# Reading a minibinder interface on a Rhizobium ribbon-helix-helix protein

The surface this binder covers is a mostly helical patch on a ribbon-helix-helix domain-containing protein from Rhizobium. Leucines and other nonpolar side chains dominate it, with polar and charged groups among them. The 94-residue minibinder meets it with its first two helices.

Target sequence: MKLLPADVERIDALVGEKGRSKFIREAIRQQLDQIAPGDDKSSPPFLEYAGRHEPRLTPSGRSLLLDRIQKDGSLDKMMTGLGYTDPIEFLHALLGFSTLPNRAVSALVAQILPKV

Starting binder: MDEEEKEELKIEFQQVLQLIMQFAQYIKKKEEKKGGSRRVARLRRIRIRRIFKRFLRKYRRRFGDGDDAYYIDYDELEKYVDSDFLKIFLELLQ

All structures and outcomes here come from a computational model, so they are plausible but untested by experiment. Each mutant is built on the template, the best design so far, and compared with it. Residues belong to the binder unless identified as the target's.

## 1. Positions 20 and 51

Ile20 to Phe with Ile51 to Leu is predicted to bind far better. Ile20, in helix 1, has no steady contact, whereas the longer Phe reaches target Leu91 and Leu95. In helix 2, Leu51 keeps target Leu91 and His92 and trades Ile88 for Leu95 and Phe97. Fuller burial of this nonpolar patch probably explains the gain, though neither substitution is isolated. This mutant becomes the template.

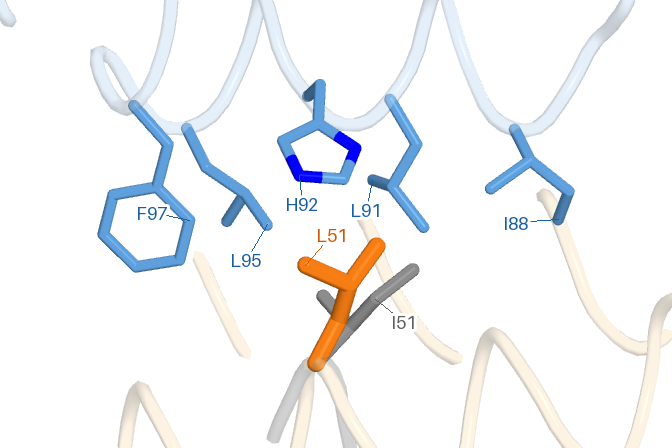
Ile51 to Leu, with the old side chain gray, the new one orange and target Ile88, Leu91, His92, Leu95 and Phe97 blue. Throughout, dashed lines are the polar contacts of just the one model drawn; the discussion ignores those that don't recur across predictions.

## 2. Positions 12, 19 and 44

Together, Glu12 to Tyr, Leu19 to Phe and Arg44 to Met are predicted to be harmless, with no gain. Tyr12 gives up a salt bridge with target Arg62 but hydrogen-bonds to the target's Leu95 backbone. Phe19 exchanges target Leu91 for Arg62 and Ile69, while Met44 still rests on target Pro87 and Ile88. These trades may cancel, and the template stays.

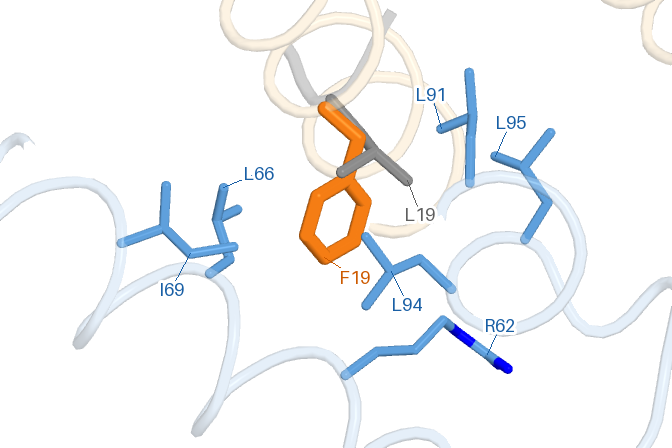
Leu19 to Phe among target Arg62, Leu66, Ile69, Leu91 and Leu94.

## 3. Positions 44 and 92

Arg44 to Trp plus Leu92 to Ile is computed to be neutral and is not kept. Trp covers target Pro87 and Ile88 just as Arg does, suggesting that various long side chains can serve here. Position 92, in helix 4, has no steady target contact either way.

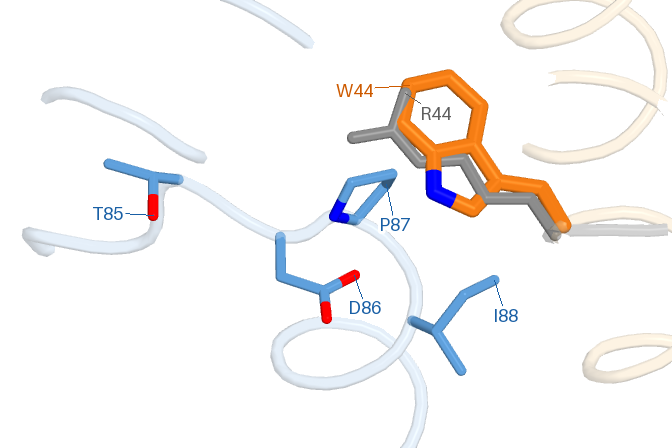
Arg44 to Trp beside target Asp86, Pro87 and Ile88.

## 4. Positions 16, 20 and 58

The mutant carrying Val16 to Thr, Phe20 to Met and Lys58 to Arg is predicted to bind far worse. Thr16 keeps target Leu95 but loses Arg62. Met20 only grazes target Leu91, where Phe covers both Leu91 and Leu95. Arg58 adds a hydrogen bond to the target's Leu95 backbone but approaches its like-charged Arg62. Thinner nonpolar packing is a plausible cause, perhaps compounded by repulsion.

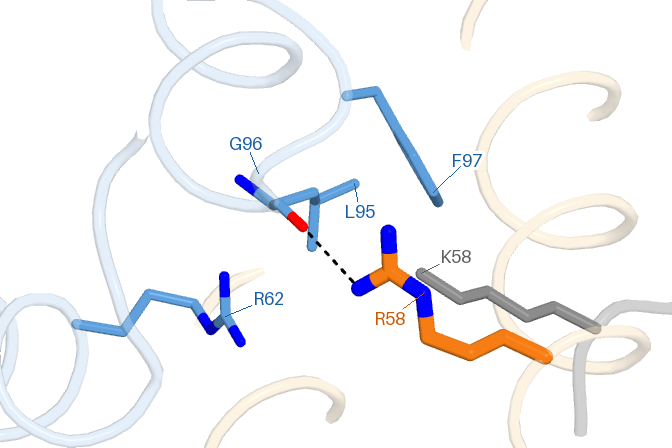
Lys58 to Arg near target Arg62, Leu95 and Phe97.

## 5. Positions 18 and 22

Changing Gln18 to Arg and Gln22 to Arg is predicted to be harmless but no improvement, so the template stands. Before and after, both positions merely brush the target around its Gln70. The new charges find no salt bridge, which may be why little changes.

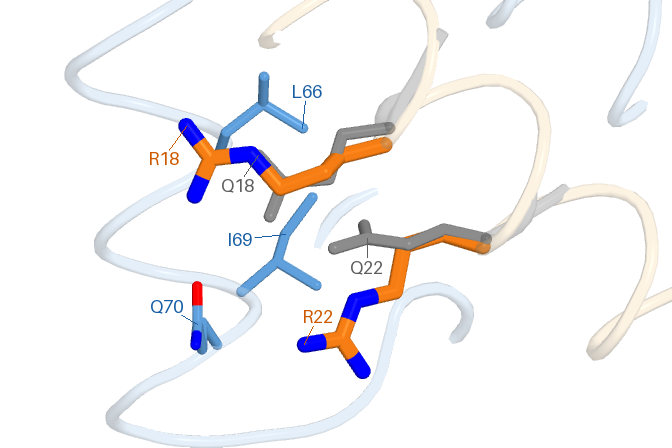
Gln18 to Arg and Gln22 to Arg facing target Leu66, Ile69 and Gln70.

## 6. Positions 25, 36 and 45

Gln25 to Arg, Gly36 to Val and Arg45 to Lys are computed to be unfavorable as a set. None of these positions holds a steady target contact, so direct contacts do not explain the result. Elsewhere, Val16 leaves target Arg62 and Arg44 leaves target Pro87. Replacing a flexible loop glycine might strain the binder, but that is conjecture.

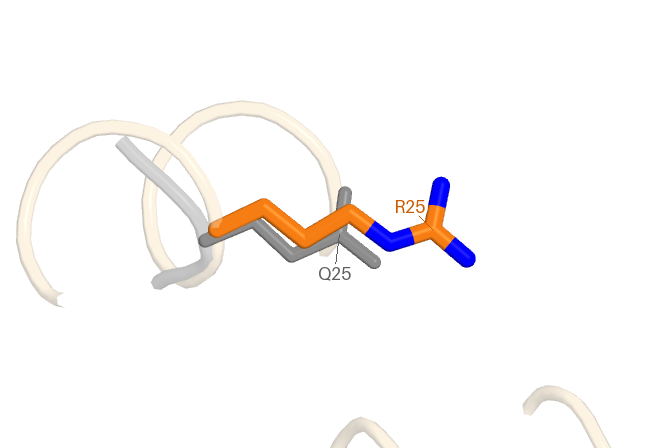
Gln25 to Arg, with no target residue close enough to draw.

## 7. Positions 12 and 15

Shortening Glu12 to Asp and Gln15 to Asp is predicted to be helpful. Asp12 preserves the salt bridge with target Arg62 and the contact with target Pro59. Asp15 keeps only target Leu66, dropping a hydrogen bond to Arg62, while Leu19 gains target Arg62 and Gln22 gains target Ile69. Extra negative charge near the arginine, or a closer fit of helix 1, may be responsible. Both substitutions enter the template.

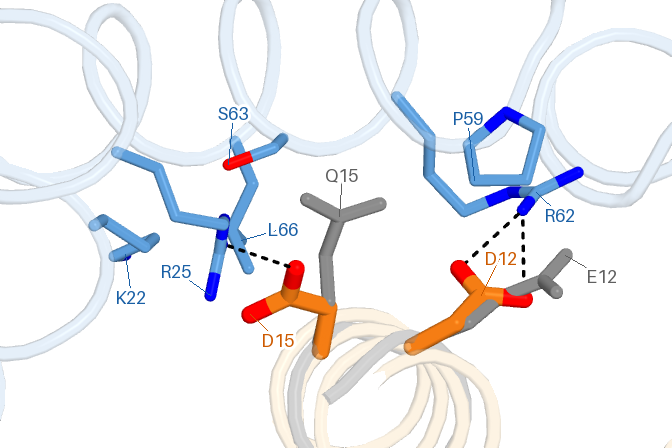
Glu12 to Asp and Gln15 to Asp near target Pro59, Arg62, Ser63 and Leu66, with the old binder laid onto the new pose.

## 8. Positions 18, 26 and 58

With Gln18 to Glu, Tyr26 to Phe and Lys58 to Arg, the mutant is predicted to bind far worse. Glu18 swaps packing against target Leu66 for a hydrogen bond to target Gln70. Phe26, lacking a hydroxyl, loses the hydrogen bond to target Asp76 but adds target Met79. Arg58 bonds to the target's Leu95 backbone. Gln22 and Arg44 also lose their packing, and this mutant alone cannot tell us which substitution is responsible.

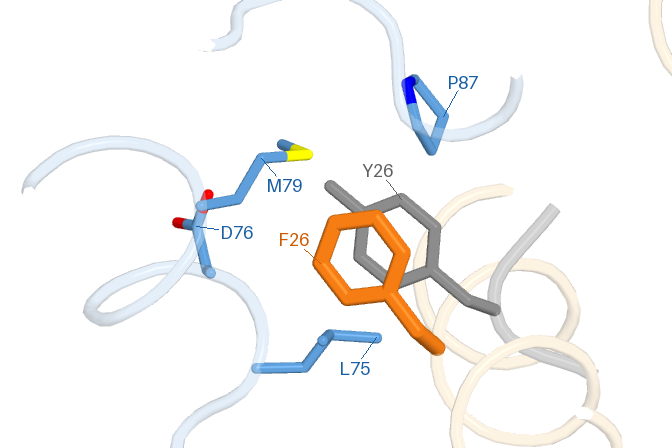
Tyr26 to Phe against target Leu75, Asp76, Met79 and Pro87.

## 9. Positions 22, 30 and 58

Gln22 to Arg, Lys30 to Glu and Lys58 to Ile are together predicted to be harmful. Glu30 replaces a salt bridge to target Asp76 with two negative charges side by side, a likely source of repulsion. Arg22 moves from target Ile69 to Gln70, Ile58 settles against target Phe97, and the binder's pose shifts.

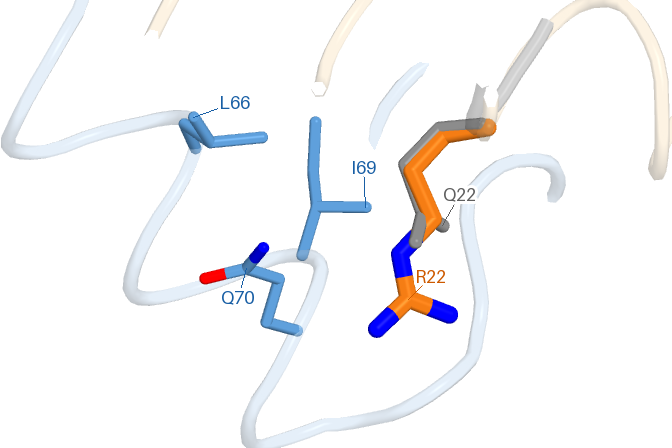
Gln22 to Arg beside target Leu66, Ile69 and Gln70.

## 10. Positions 23 and 30

Pairing Phe23 to Trp with Lys30 to Met is computed to be strongly unfavorable. Trp23 retains Phe's partners, target Leu75, Pro87, Phe90, Leu91 and Leu94, and hydrogen-bonds to the Pro87 backbone. Yet Gln22 and Arg44 lose their packing, as though the larger ring props the binder away. Met30 forfeits the salt bridge to target Asp76, but that bridge also disappears in mutants 2 and 3 without net cost.

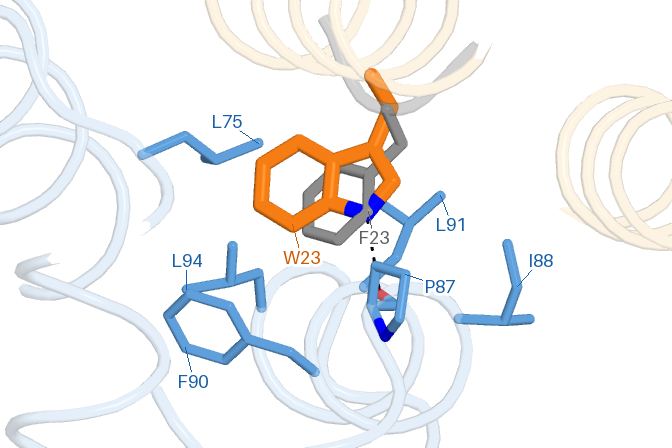
Phe23 to Trp among target Leu75, Pro87, Phe90, Leu91 and Leu94.

## 11. Positions 12, 51 and 54

The combination of Asp12 to Ser, Leu51 to Pro and Arg54 to Val is predicted to bind far worse. The model finds no reliable placement, so new contacts cannot be read. Proline probably disrupts helix 2 where Leu51 covers target Leu91, His92, Leu95 and Phe97. Ser also lacks the charge to pair with target Arg62, and Val lacks Arg54's reach toward target Phe97.

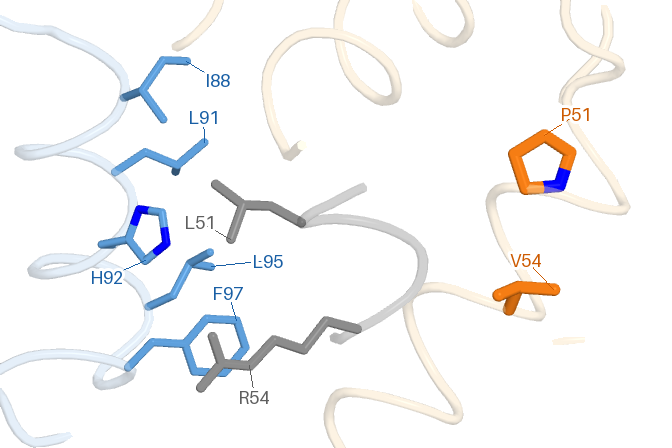
Leu51 to Pro and Arg54 to Val, laid onto the template's pose near target Leu91, His92, Leu95 and Phe97.

## 12. Positions 15 and 58

Asp15 to Trp with Lys58 to Val is computed to be unfavorable. Despite its bulk, Trp15 contacts only target Leu66, as Asp does. Val58 firms up a faint contact with target Phe97, but Val16, Gln18 and Gln22 all lose packing. The large ring may unsettle helix 1, and a potentially useful negative charge is gone.

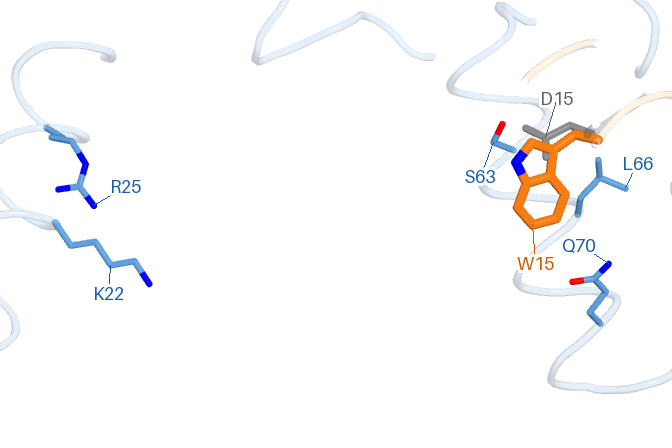
Asp15 to Trp near target Ser63, Leu66 and Gln70.

## 13. Positions 19, 22 and 58

Leu19 to Thr, Gln22 to Tyr and Lys58 to Arg yield a mutant predicted to bind worse. Leu19 spans target Arg62, Leu66 and Leu94, whereas the small, polar Thr reaches only Leu94. Tyr22 adds target Leu66 and Arg58 lies against target Phe97, but these apparently fail to compensate.

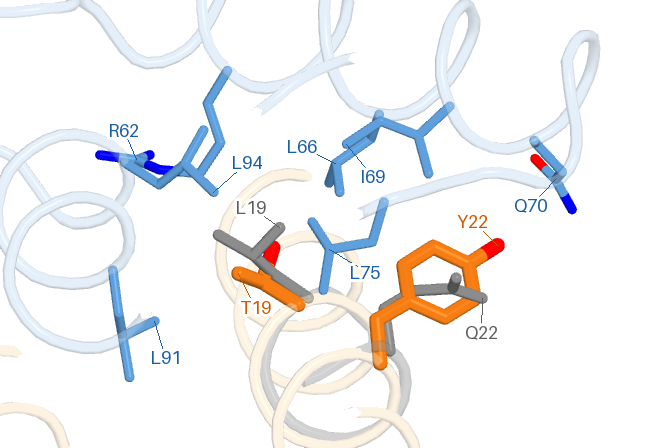
Leu19 to Thr and Gln22 to Tyr near target Arg62, Leu66, Ile69 and Leu94.

## 14. Positions 22 and 23

Substituting Gln22 to Val and Phe23 to Leu is predicted to be harmful. Leu23 keeps target Leu75 and Leu91 but loses Pro87, Phe90 and Leu94, and Val22 moves from target Ile69 to Leu75. The pocket around position 23 seems underfilled without a ring.

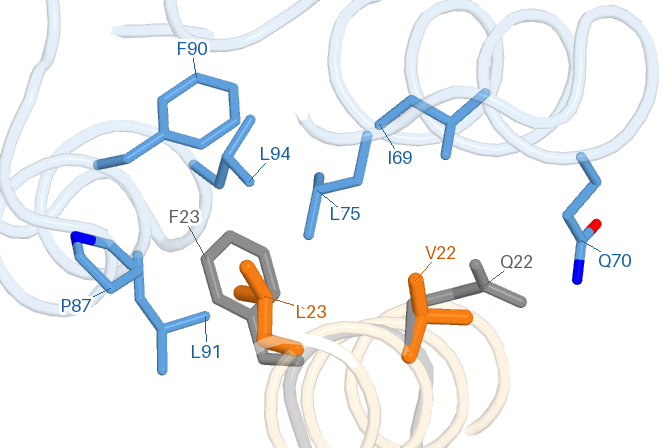
Phe23 to Leu and Gln22 to Val near target Ile69, Leu75, Pro87, Phe90 and Leu91.

## 15. Positions 19, 30 and 58

Leu19 to Asp, Lys30 to Tyr and Lys58 to Trp are computed to be highly unfavorable together, leaving the binder's position uncertain. Asp19 is the likeliest cause, since it would press a charge against target Leu66 and Leu94. Tyr30 also cannot form a salt bridge with target Asp76, and Trp58 adds bulk near target Phe97.

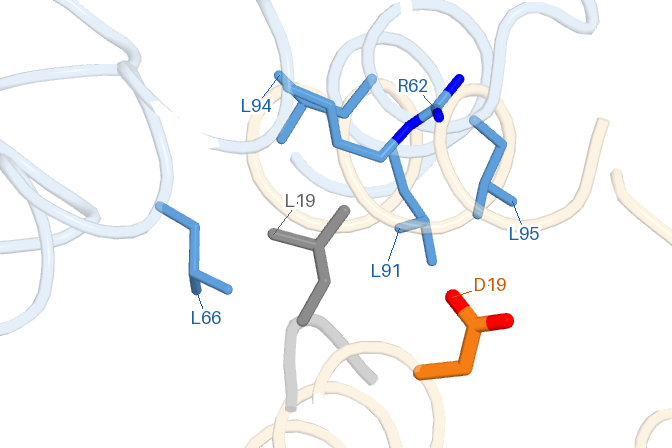
Leu19 to Asp, laid onto the template's pose near target Arg62, Leu66 and Leu94.

## 16. Positions 23 and 27

The mutant with Phe23 to Tyr and Ile27 to Phe is predicted to bind far worse, and no trustworthy complex emerges. Tyr23 would bring a hydroxyl into a nonpolar pocket. Ile27 only skims target Pro87, but a ring there might crowd the neighboring side chains.

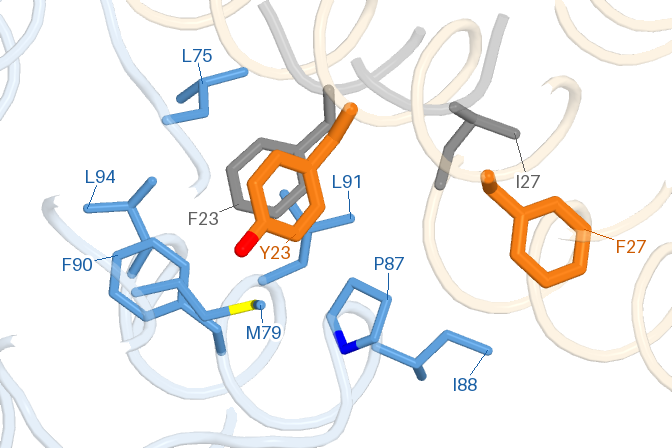
Phe23 to Tyr and Ile27 to Phe near target Leu75, Pro87, Phe90 and Leu91.

## 17. Positions 22 and 26

Gln22 to Val plus Tyr26 to Asn is predicted to be very harmful, and the model cannot dock it with confidence. Val22 still allows a pose in mutant 14, which points toward Asn26. This short, polar side chain probably cannot replace a ring lying across target Leu75, Asp76 and Pro87.

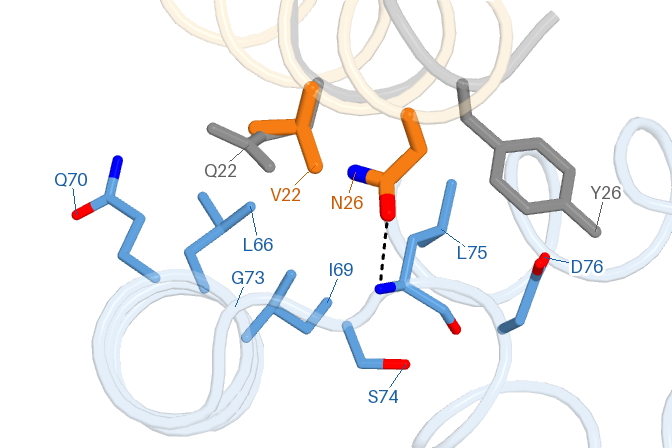
Tyr26 to Asn and Gln22 to Val near target Ile69, Leu75 and Asp76.

## 18. Positions 26, 58 and 72

Tyr26 to Phe, Lys58 to Arg and Ile72 to Glu are computed to be favorable, and become part of the template. Phe26 again trades the hydrogen bond to target Asp76 for contact with target Met79, and Arg58 rests on target Phe97. Position 72, in helix 3, has no steady target contact before or after. Mutant 8 shares the first two substitutions, so the contrast suggests that Glu18 hurts, Glu72 helps indirectly, or both.

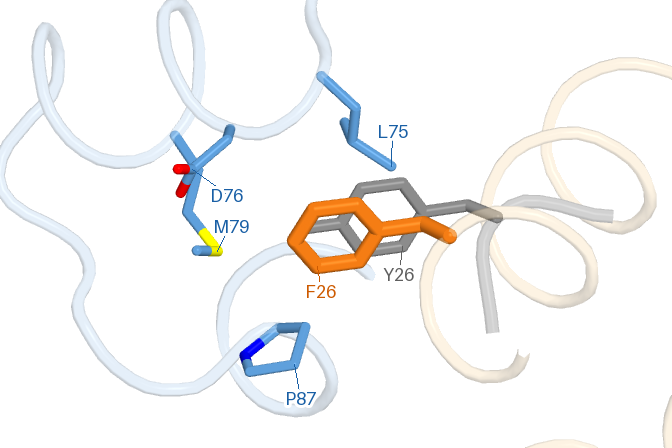
Tyr26 to Phe beside target Leu75, Asp76, Met79 and Pro87.

## What this target wants from a binder

Mutant 18 is the best design overall and carries the substitutions of mutants 1, 7 and 18. It is predicted to bind far better than the start, with a confidently modelled interface.

Final binder: MDEEEKEELKIDFQDVLQLFMQFAQFIKKKEEKKGGSRRVARLRRIRIRRLFKRFLRRYRRRFGDGDDAYYEDYDELEKYVDSDFLKIFLELLQ

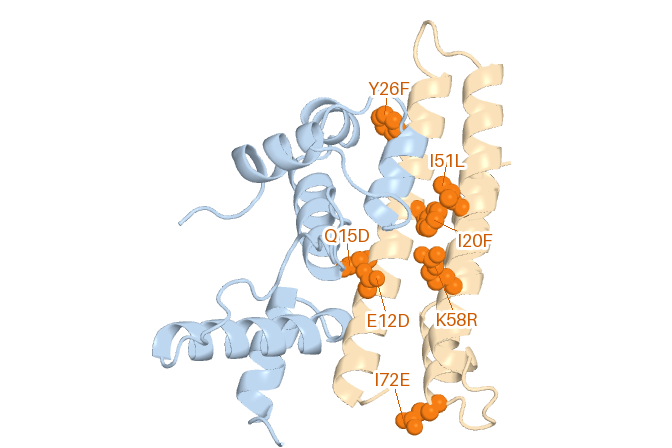
The final complex, with the target pale blue, the binder pale orange and side chains that differ from the start as orange spheres.

The predictions favor a closely fitted nonpolar core, although they test substitutions only in groups. Phe23 fills the pocket formed by target Leu75, Pro87, Phe90, Leu91 and Leu94, while Phe20 and Leu51 cover target Leu91 and Leu95. Position 19 suits a sizeable nonpolar side chain against target Leu66 and Leu94, and position 26 an aromatic ring over target Leu75 and Pro87.

At the edges, they favor aspartates at 12 and 15, the first paired with target Arg62. Long side chains fit at 44 and 47 over target Ile88, with Arg47 also pairing with target Asp86, and at 54 and 58 against target Phe97.

They argue against replacing Phe23 with Leu, Tyr or Trp, against small polar residues at 19 or 26, and against proline within helix 2. Trp at 15 and Glu at 18 or 30 are also suspect. An added hydrogen bond does not appear to make up for lost packing in the core.